# Fitting a nanobody to a DUF1904 family protein

How does a binder grip a surface that mixes charged side chains with nonpolar patches? Covering hydrocarbon can be favorable, but a charge or backbone group taken out of water needs a new partner. This site, on a DUF1904 family protein from Odoribacteraceae, sets glutamates, arginine and lysine among prolines, phenylalanine and leucine.

Target sequence: MPFFKFHFVEASRMAGVSRRMADRLQETIGCPREHIVFELIHSSVVEDVTIKSGNDWPYVEVDYFERPPEVQHEVAKVIYECLMAAGYQNSDVYFRYLTPENYYENGACLK

Starting nanobody (VHH, 115 residues): QVQLVESGGGLVQAGGSLRLSCAASGFRFDPERMAWYRQAPGKEREWVAAIIAVTGSTKYADSVKGRFTISRDNAKNTVYLQMNSLKPEDTAVYYCYVFVYRQYWGQGTQVTVSA

In silico complex, binder last:
């Protein structure tokens, strides 16, 4: 089950590319379609004494169970290309790995 | 215990065919992605082909497109690699791969293609 957390992405722009991104991510990752959910994270940036919301450089946290490098490269490529289609010329994507020993669904360990 | 057992490797002349099989057992959950990888002596392991269980979609590395076919027998929980028009550069140990919350690898089966 992958978790996609998008920072500094406008909801309307994300909605416009979400179907294409989900289709491509399912084909790359191979999980059930209902497992592909895009969470939008809204936050403020403090720079010196100025509070800002959003910028033109989104970043994406991907928490998922580790796949081979070629799959991970393609996931990163799909996210980048879809964000480009949404009007974001720059973006960062990084990965954190879940393990079945550390994952609980309805109180039950996946292990 | 999860087990992946490959079979079907061997020695074949260039232009020939082989069919690899991978019998998968012991999984608590249904596999999501099944694939074949290969490793030639002195080289890194490389991806060859994959099948996505929920959609039935298949994908191939450029070097094998049109020559190799990955397929699955859901009833026997077995994945296959039909290798046609074999070339000496296809010589490698072929590994079965299954993903379901963790990566699982088979022990490998040797394919040798002679000129």
């Amino acid at each position: 089950m992958p978790f996609f957390k998008f920072h500094f992405v406008e909801a309307s722009r994300m909605a416009g590319v979400s179907r294409r991104m989900a289709d491509r991510l399912q084909e790359t990752i191979g999980c059930p379609r209902e497992h592909i959910v895009f969470e939008l994270i809204h936050s403020s940036v403090v720079e010196d004494v100025t509070i800002k919301s959003g910028n033109d450089w989104p970043y994406v946290e991907v928490d998922y169970f580790e796949r081979p490098p070629e799959v991970q490269h393609e996931v990163a490529k799909v996210i980048y290309e879809c964000l480009m289609a949404a009007g974001y010329q720059n973006s960062d994507v990084y990965f954190r790995y879940l393990t079945p020993e550390n994952y609980y669904e309805n109180g039950a360990c996946l292990k | 215990q999860v087990q992946l057992v490959e079979s079907g490797g061997g020695l074949v002349q260039a232009g020939g065919s082989l069919r690899l099989s991978c019998a998968a057992s012991g999984f608590r959950f249904d596999p999501e992605r099944m694939a074949w990888y290969r490793q030639a002596p002195g080289k890194e392991r490389e991806w060859v082909a994959a099948i996505i269980a929920v959609t039935g979609s298949t994908k191939y590395a450029d070097s094998v497109k049109g020559r190799f076919t990955i397929s699955r027998d859901n009833a026997k929980n077995t994945v296959y690699l039909q290798m046609n028009s074999l070339k000496p550069e296809d010589t490698a140990v072929y590994y079965c791969y299954v993903f379901v919350y963790r990566q699982y690898w088979g022990q490998g089966t040797q394919v040798t293609v002679s000129a």

Every structure and binding effect described here is computed, and none is measured. Numbering is sequential along each chain, not by an antibody scheme. Mutations are always in the binder, and each mutant is compared with the template, the best design so far.

## Phe29 to Tyr and Ala53 to Val

Phe29 in CDR1 rests against the target's Leu110, while Ala53 in CDR2 has no steady contact. The predicted effect is positive, and this mutant becomes the template. Tyr29 keeps the leucine contact and Val53 stays off the target, while the binder's Arg28 and Arg33 lose contacts with target Cys109 and Val71, respectively. These changes do not explain the gain.

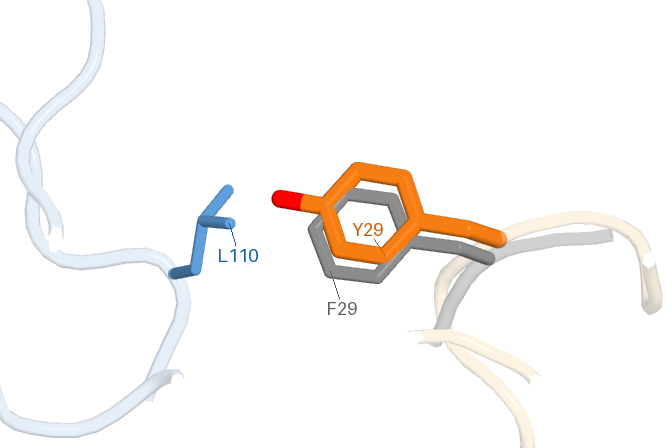
Phe29 to Tyr beside target Leu110, with the old side chain gray, the new one orange and target residues blue. Throughout, dashed lines are the polar contacts of just the one model drawn; only those that persist from model to model count as bonds in the text.

## Arg33 to Tyr and Val100 to Asn

Arg33 in CDR1 now only grazes the target's Thr28 and Val71; Val100 in CDR3 has no lasting partner. The modelled interface improves, and both mutations are kept. Tyr33 settles against Val71, where a ring plausibly suits better than a charge. Asn100 makes no steady contact, but its share of the gain is unknown.

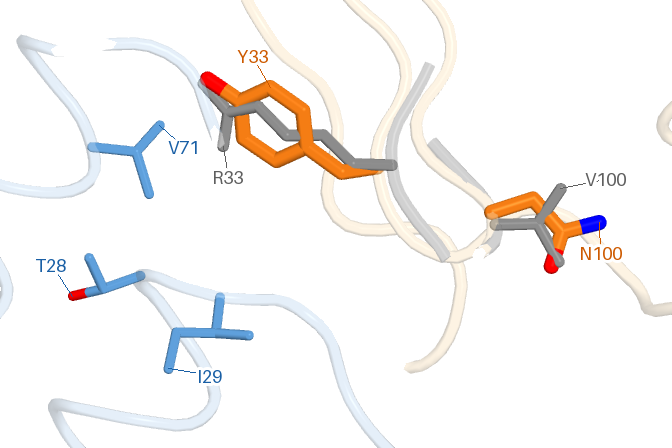
Arg33 to Tyr and Val100 to Asn, with target Thr28, Ile29 and Val71.

## Thr55 to His

Thr55 in CDR2 lies against the target's Glu27 and hydrogen-bonds to it. The result is a large predicted loss, so Thr55 stays. His55 touches and bonds to target Gln26 instead, and the binder's Ile52 also leaves Glu27. A compact hydroxyl side chain seems to fit this glutamate in a way the bulkier imidazole cannot.

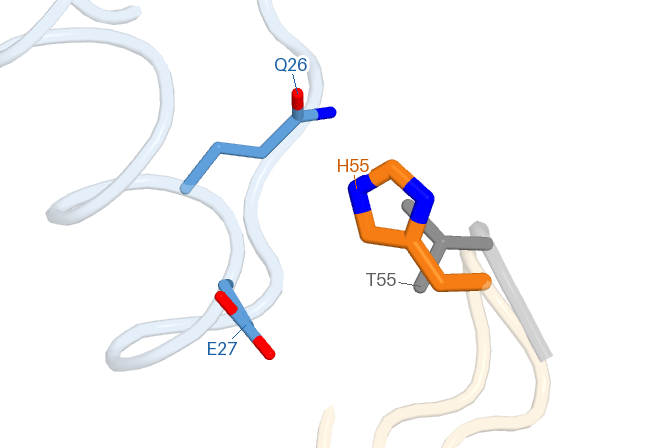
Thr55 to His, with target Gln26 and Glu27.

## Tyr29 to Ile and Tyr97 to Val

Tyr29 covers the target's Leu110, and Tyr97 in CDR3 meets its Pro68. The modelled interface deteriorates sharply, and the template stands. No reliable binding arrangement emerges. Shorter, β-branched side chains may fail to reach these nonpolar partners, though either mutation could be responsible.

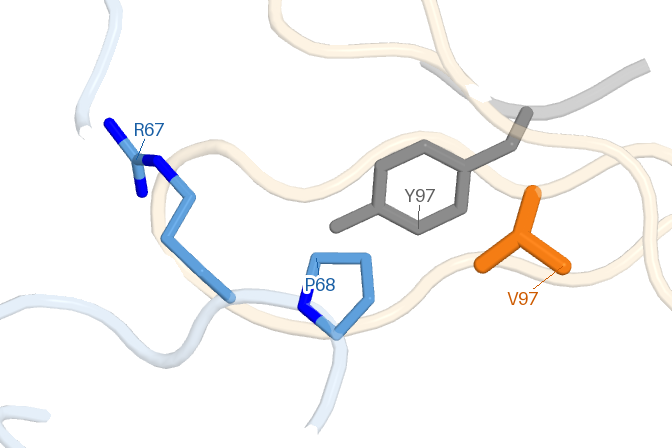
Tyr97 to Val, with target Arg67 and Pro68.

## Phe99 to Ala

Phe99 in CDR3 presses against the target's Phe65 and Arg67. Removing its ring gives a predicted gain, and Ala99 enters the template. Alanine keeps only the Arg67 contact, but the backbone of the binder's Asn100 now hydrogen-bonds to that arginine. The ring probably obstructed this approach: a side chain can touch the target and still be in the way.

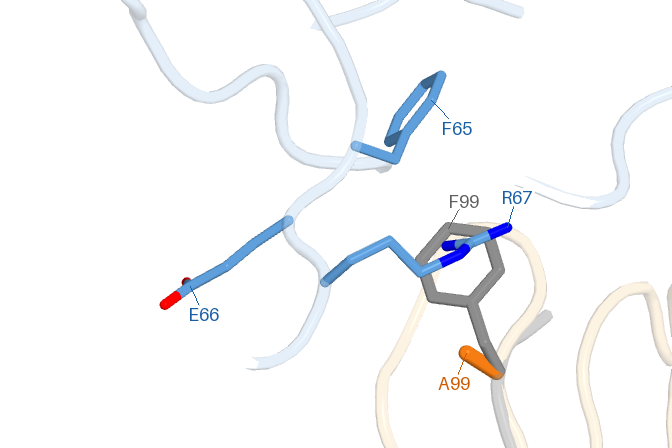
Phe99 to Ala, with target Phe65, Glu66 and Arg67.

## Ser57 to Asn and Tyr101 to Arg

Ser57 in CDR2 hydrogen-bonds to the target's Glu27, and Tyr101 in CDR3 spans its Phe65 and Leu110. The predicted effect is negative, and neither mutation is kept. Both new residues retain the old partners, so contacts alone give no explanation. One possible cost is placing arginine's charge against a hydrophobic patch.

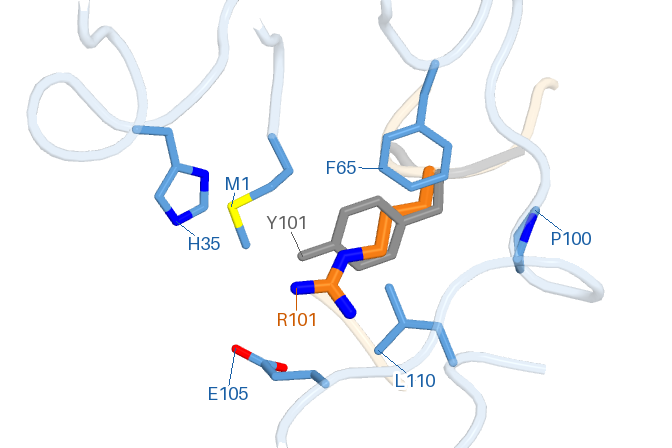
Tyr101 to Arg, with target residues including Phe65, Pro100 and Leu110.

## Tyr33 to Asn and Gln103 to Asp

Tyr33 leans on the target's Val71, and Gln103 in CDR3 lies along its Glu66. A large predicted loss leaves the template unchanged. The complex cannot be placed with confidence. Asparagine offers the valine little nonpolar surface, and aspartate could repel Glu66; either or both may matter.

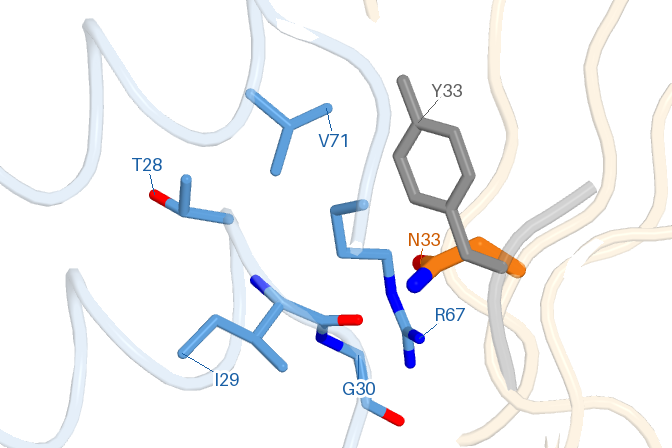
Tyr33 to Asn, overlaid on the template's pose, with target residues including Arg67 and Val71.

## Ala99 to Ser

Ala99 sits against the target's Arg67. The predicted effect is neutral, so alanine remains. Ser99 preserves the contact and adds a hydrogen bond to the arginine, which may only repay the cost of taking its hydroxyl out of water. Small size appears to count for more here than polarity.

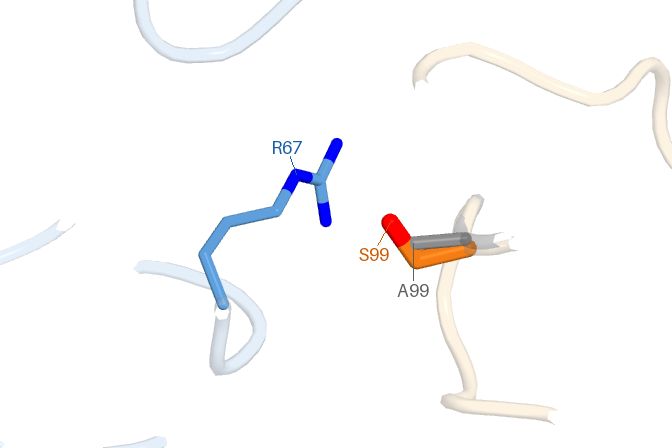
Ala99 to Ser beside target Arg67.

## Tyr101 to Ser

Tyr101 bridges the target's Phe65 and Leu110. With serine, the modelled interface deteriorates, and the template keeps tyrosine. Ser101 still touches Phe65 but no longer reaches Leu110. This single mutation suggests that the position needs enough bulk to cover both.

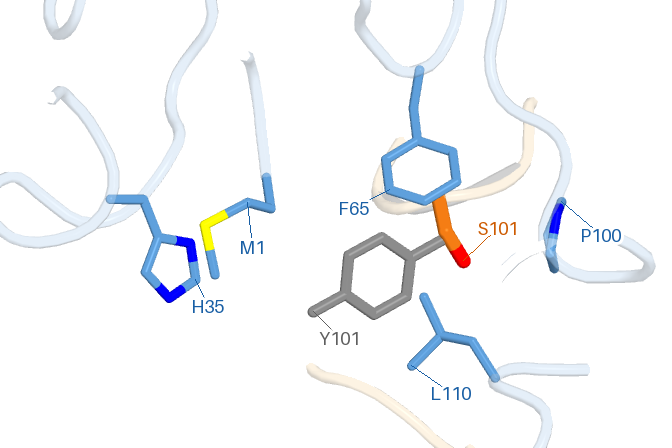
Tyr101 to Ser, with target residues including His35, Phe65 and Leu110.

## Tyr33 to Leu and Gln103 to Tyr

Tyr33 contacts the target's Val71, and Gln103 its Glu66. The predicted effect is strongly negative, and the pair is dropped. Leu33 shifts to target Gly30, while Tyr103 spreads over Glu66, Arg67 and Pro68. New salt bridges form elsewhere, but the binder's Glu32 loses its contacts, including its salt bridge to Arg67. The interface seems to rearrange at the expense of a valuable anchor.

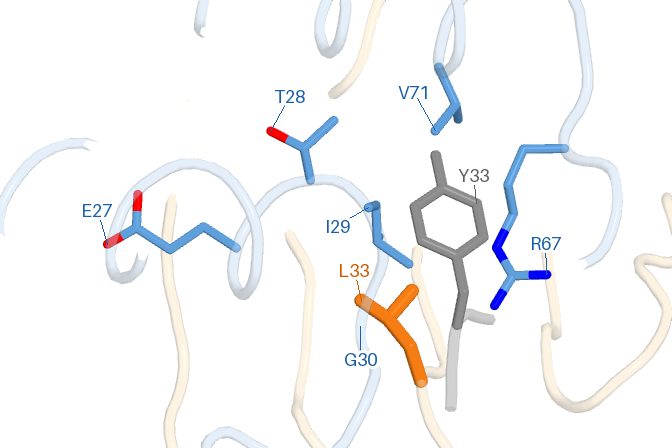
Tyr33 to Leu, with target residues including Gly30, Arg67 and Val71.

## Ile52 to Leu and Ser57 to Tyr

Ile52 in CDR2 touches the target's Glu27 and Gly30, and Ser57 hydrogen-bonds to that glutamate. This mutant shows a predicted loss and is set aside. Leu52 keeps both partners, but Tyr57 rests on Glu27 without a hydrogen bond, and the binder's Thr55 loses its hold there too. Leaving the carboxylate without these donors is a likely cost.

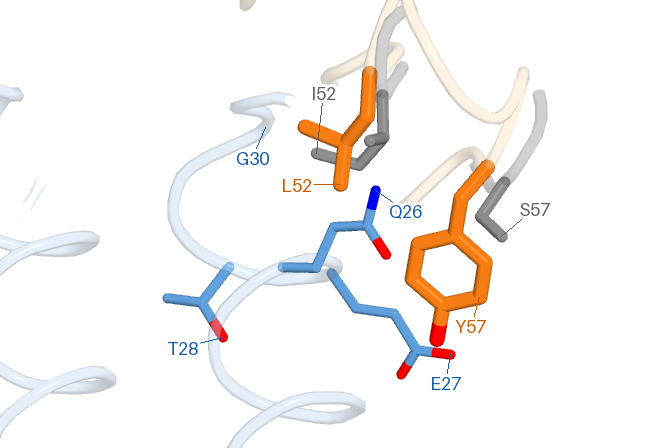
Ile52 to Leu and Ser57 to Tyr, with target Gln26, Glu27, Thr28 and Gly30.

## Ile52 to Val and Tyr97 to Leu

Ile52 lies over the target's Glu27 and Gly30, and Tyr97 over its Pro68. The modelled interface is about as good as before, and the template stays. Val52 and Leu97 retain those contacts, with small adjustments elsewhere. In this combination at least, an aliphatic side chain can stand in for the ring at Pro68.

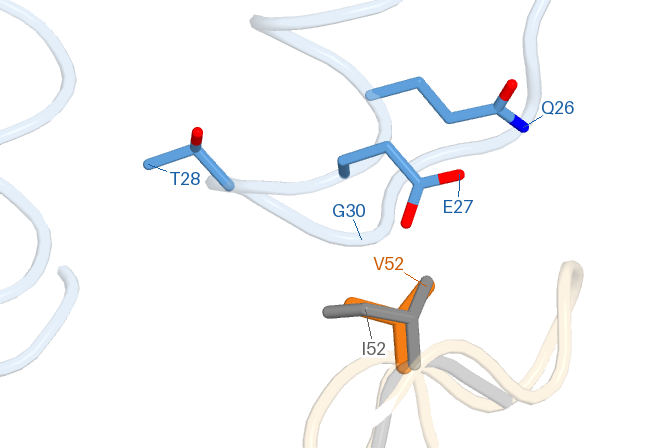
Ile52 to Val, with target Gln26, Glu27, Thr28 and Gly30.

## Val54 to Pro and Arg102 to Glu

Val54 in CDR2 only brushes the target's Gln26 and Gly30. Arg102 in CDR3 touches target Pro100 and forms a salt bridge with target Glu101. The outcome is a predicted gain, and both mutations join the template.

Pro54 rests on Gly30 and may stiffen its loop. Glu102 keeps the Pro100 contact and pairs with target Lys111, despite lying near the like charge of Glu101. With both signs available on the target, a charge reversal can find a new partner, although the gain cannot be assigned to either mutation alone.

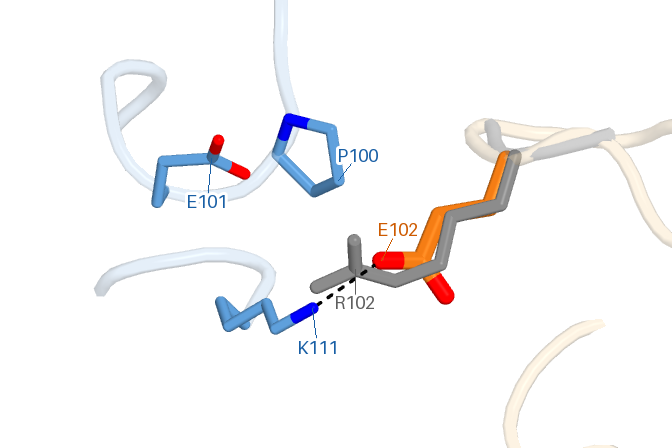
Arg102 to Glu, with target Pro100, Glu101 and Lys111.

## Ile52 to Tyr and Glu102 to Met

Ile52 now touches just Glu27 on the target, while Glu102 meets its Pro100 and Lys111. The modelled interface deteriorates greatly, and neither mutation is retained. No dependable geometry is found for the complex. Tyrosine may crowd CDR2, and methionine cannot form the salt bridge, but their effects are not separable.

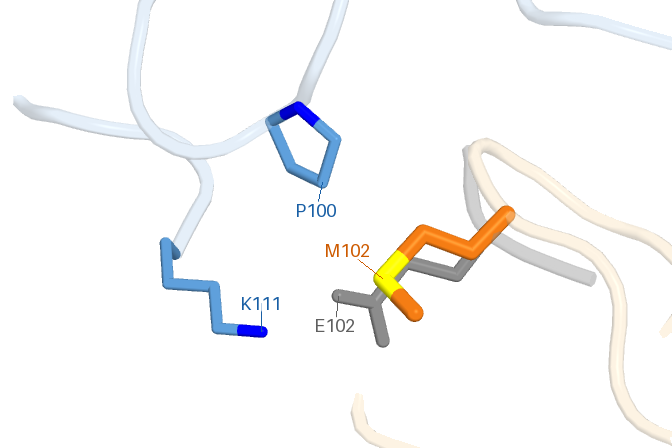
Glu102 to Met, overlaid on the template's pose, with target Pro100 and Lys111.

## Glu32 to Pro and Tyr97 to Trp

Glu32 in CDR1 lies against the target's Gly30 and Cys31 and pairs with its Arg67; Tyr97 covers its Pro68. The predicted loss is large, so the template holds. The binder's placement is uncertain. Proline removes the charge and constrains the backbone, while tryptophan may be too large for its space.

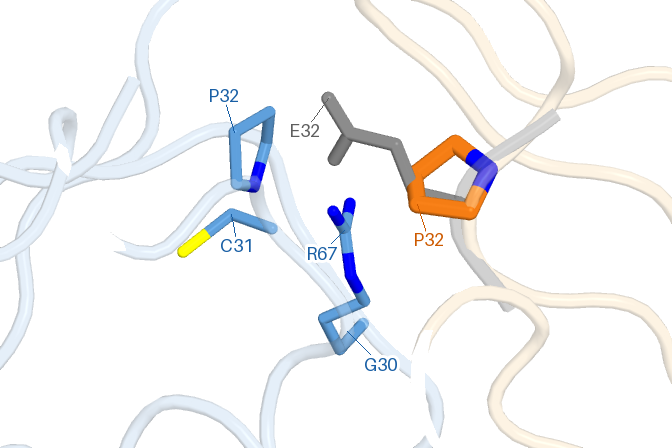
Glu32 to Pro, with target Gly30, Cys31, Pro32 and Arg67.

## Glu32 to Phe and Ala99 to Phe

Glu32 and Ala99 both meet the target's Arg67, the former through a salt bridge. The predicted effect is negative, and both mutations are discarded. Phe32 moves to target Pro32, and Phe99 regains target Phe65. However, Arg67 loses the salt bridge and its hydrogen bond with the binder's Asn100 backbone. The added nonpolar contact apparently fails to replace these polar partners.

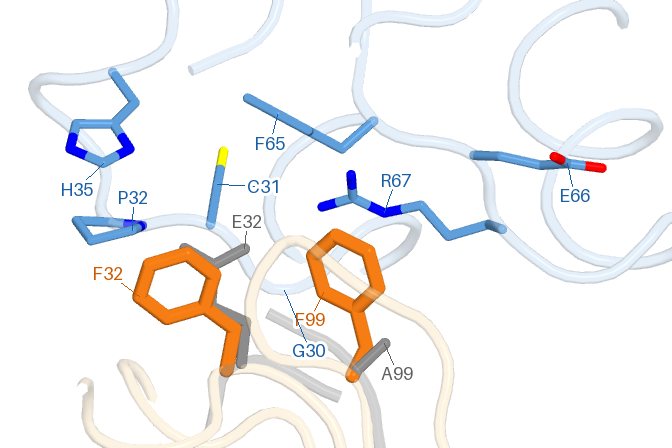
Glu32 to Phe and Ala99 to Phe, with target residues including Pro32, Phe65 and Arg67.

## Tyr33 to Leu and Tyr97 to Trp

Tyr33 and Tyr97 cover the target's Val71 and Pro68, respectively. Replacing them brings a large predicted loss, and both tyrosines stay. Trp97 still reaches Pro68, but Leu33 makes only glancing contacts around Val71. Poor filling at position 33 would fit the earlier mutants, though tryptophan may also contribute.

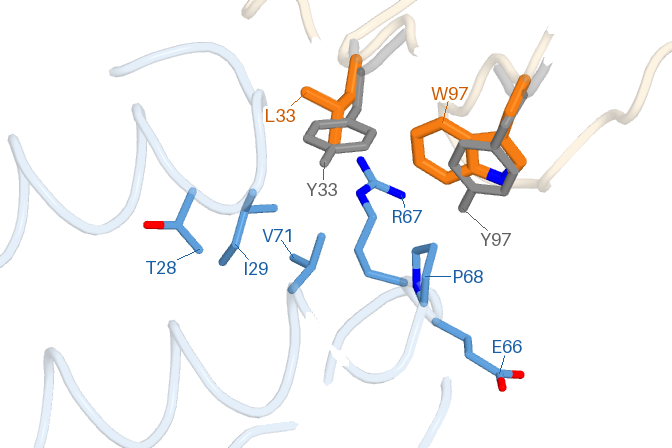
Tyr33 to Leu and Tyr97 to Trp, with target residues including Arg67, Pro68 and Val71.

## Tyr101 to Phe

Tyr101 lies across the target's Phe65 and Leu110. There is essentially no predicted change, and tyrosine is retained. Phe101 keeps both contacts, suggesting that the ring does the work and the hydroxyl is dispensable.

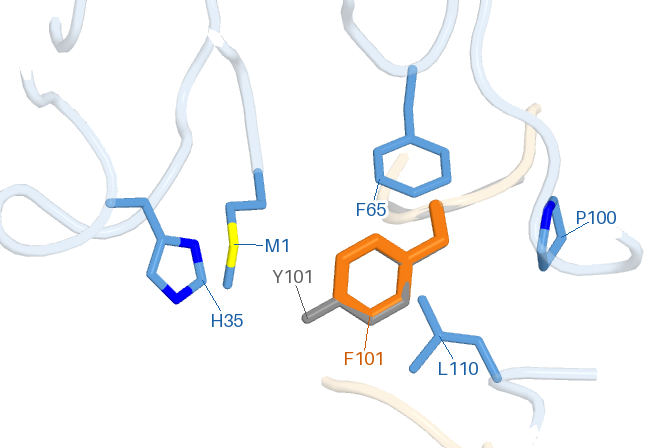
Tyr101 to Phe, with target residues including Phe65, Pro100 and Leu110.

## The resulting design

The best design is the template formed by Val54 to Pro and Arg102 to Glu, which also carries Tyr29, Tyr33, Val53, Ala99 and Asn100. Its interface is confidently modelled, with a large predicted gain over the start.

Final sequence: QVQLVESGGGLVQAGGSLRLSCAASGFRYDPEYMAWYRQAPGKEREWVAAIIVPTGSTKYADSVKGRFTISRDNAKNTVYLQMNSLKPEDTAVYYCYVANYEQYWGQGTQVTVSA

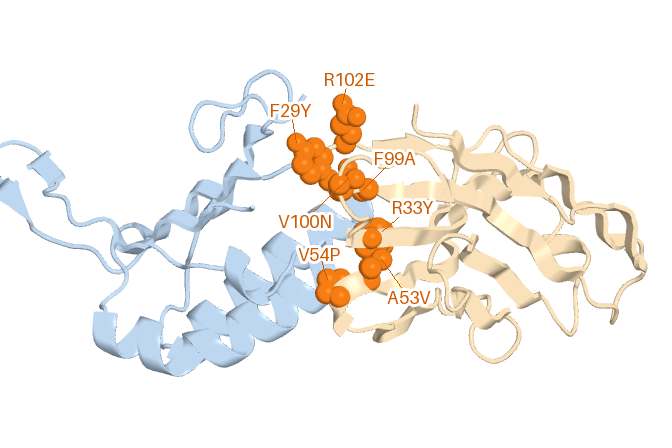
The final complex, with the target pale blue, the binder pale orange and side chains that differ from the start as orange spheres.

## What this target wants

The predictions favor polar partners for the target's Glu27 and Arg67. Glu27 takes hydrogen bonds from the binder's small Thr55 and Ser57, with Lys59 bonding to its backbone. Arg67 pairs with the binder's Glu32 and Asn100 backbone, an arrangement favored by alanine or serine at position 99.

For the nonpolar patches, the predictions favor a binder ring at 101 across target Phe65 and Leu110, Tyr29 on Leu110, Tyr33 on Val71, and tyrosine or leucine at 97 on Pro68. A medium aliphatic residue suits position 52, and Pro54 with Glu102 is favored as a pair. Unvaried binder residues complete the interface: Arg28 bonds to the backbone of target Leu110 and Lys111, while framework Tyr37 and Trp47 meet target Glu70.

The clearest binder choices to avoid are histidine at 55, phenylalanine at 99 and serine at 101. Replacing Glu32, Tyr33 or Gln103, or putting tryptophan at 97, also accompanies predicted losses, though only in paired mutations.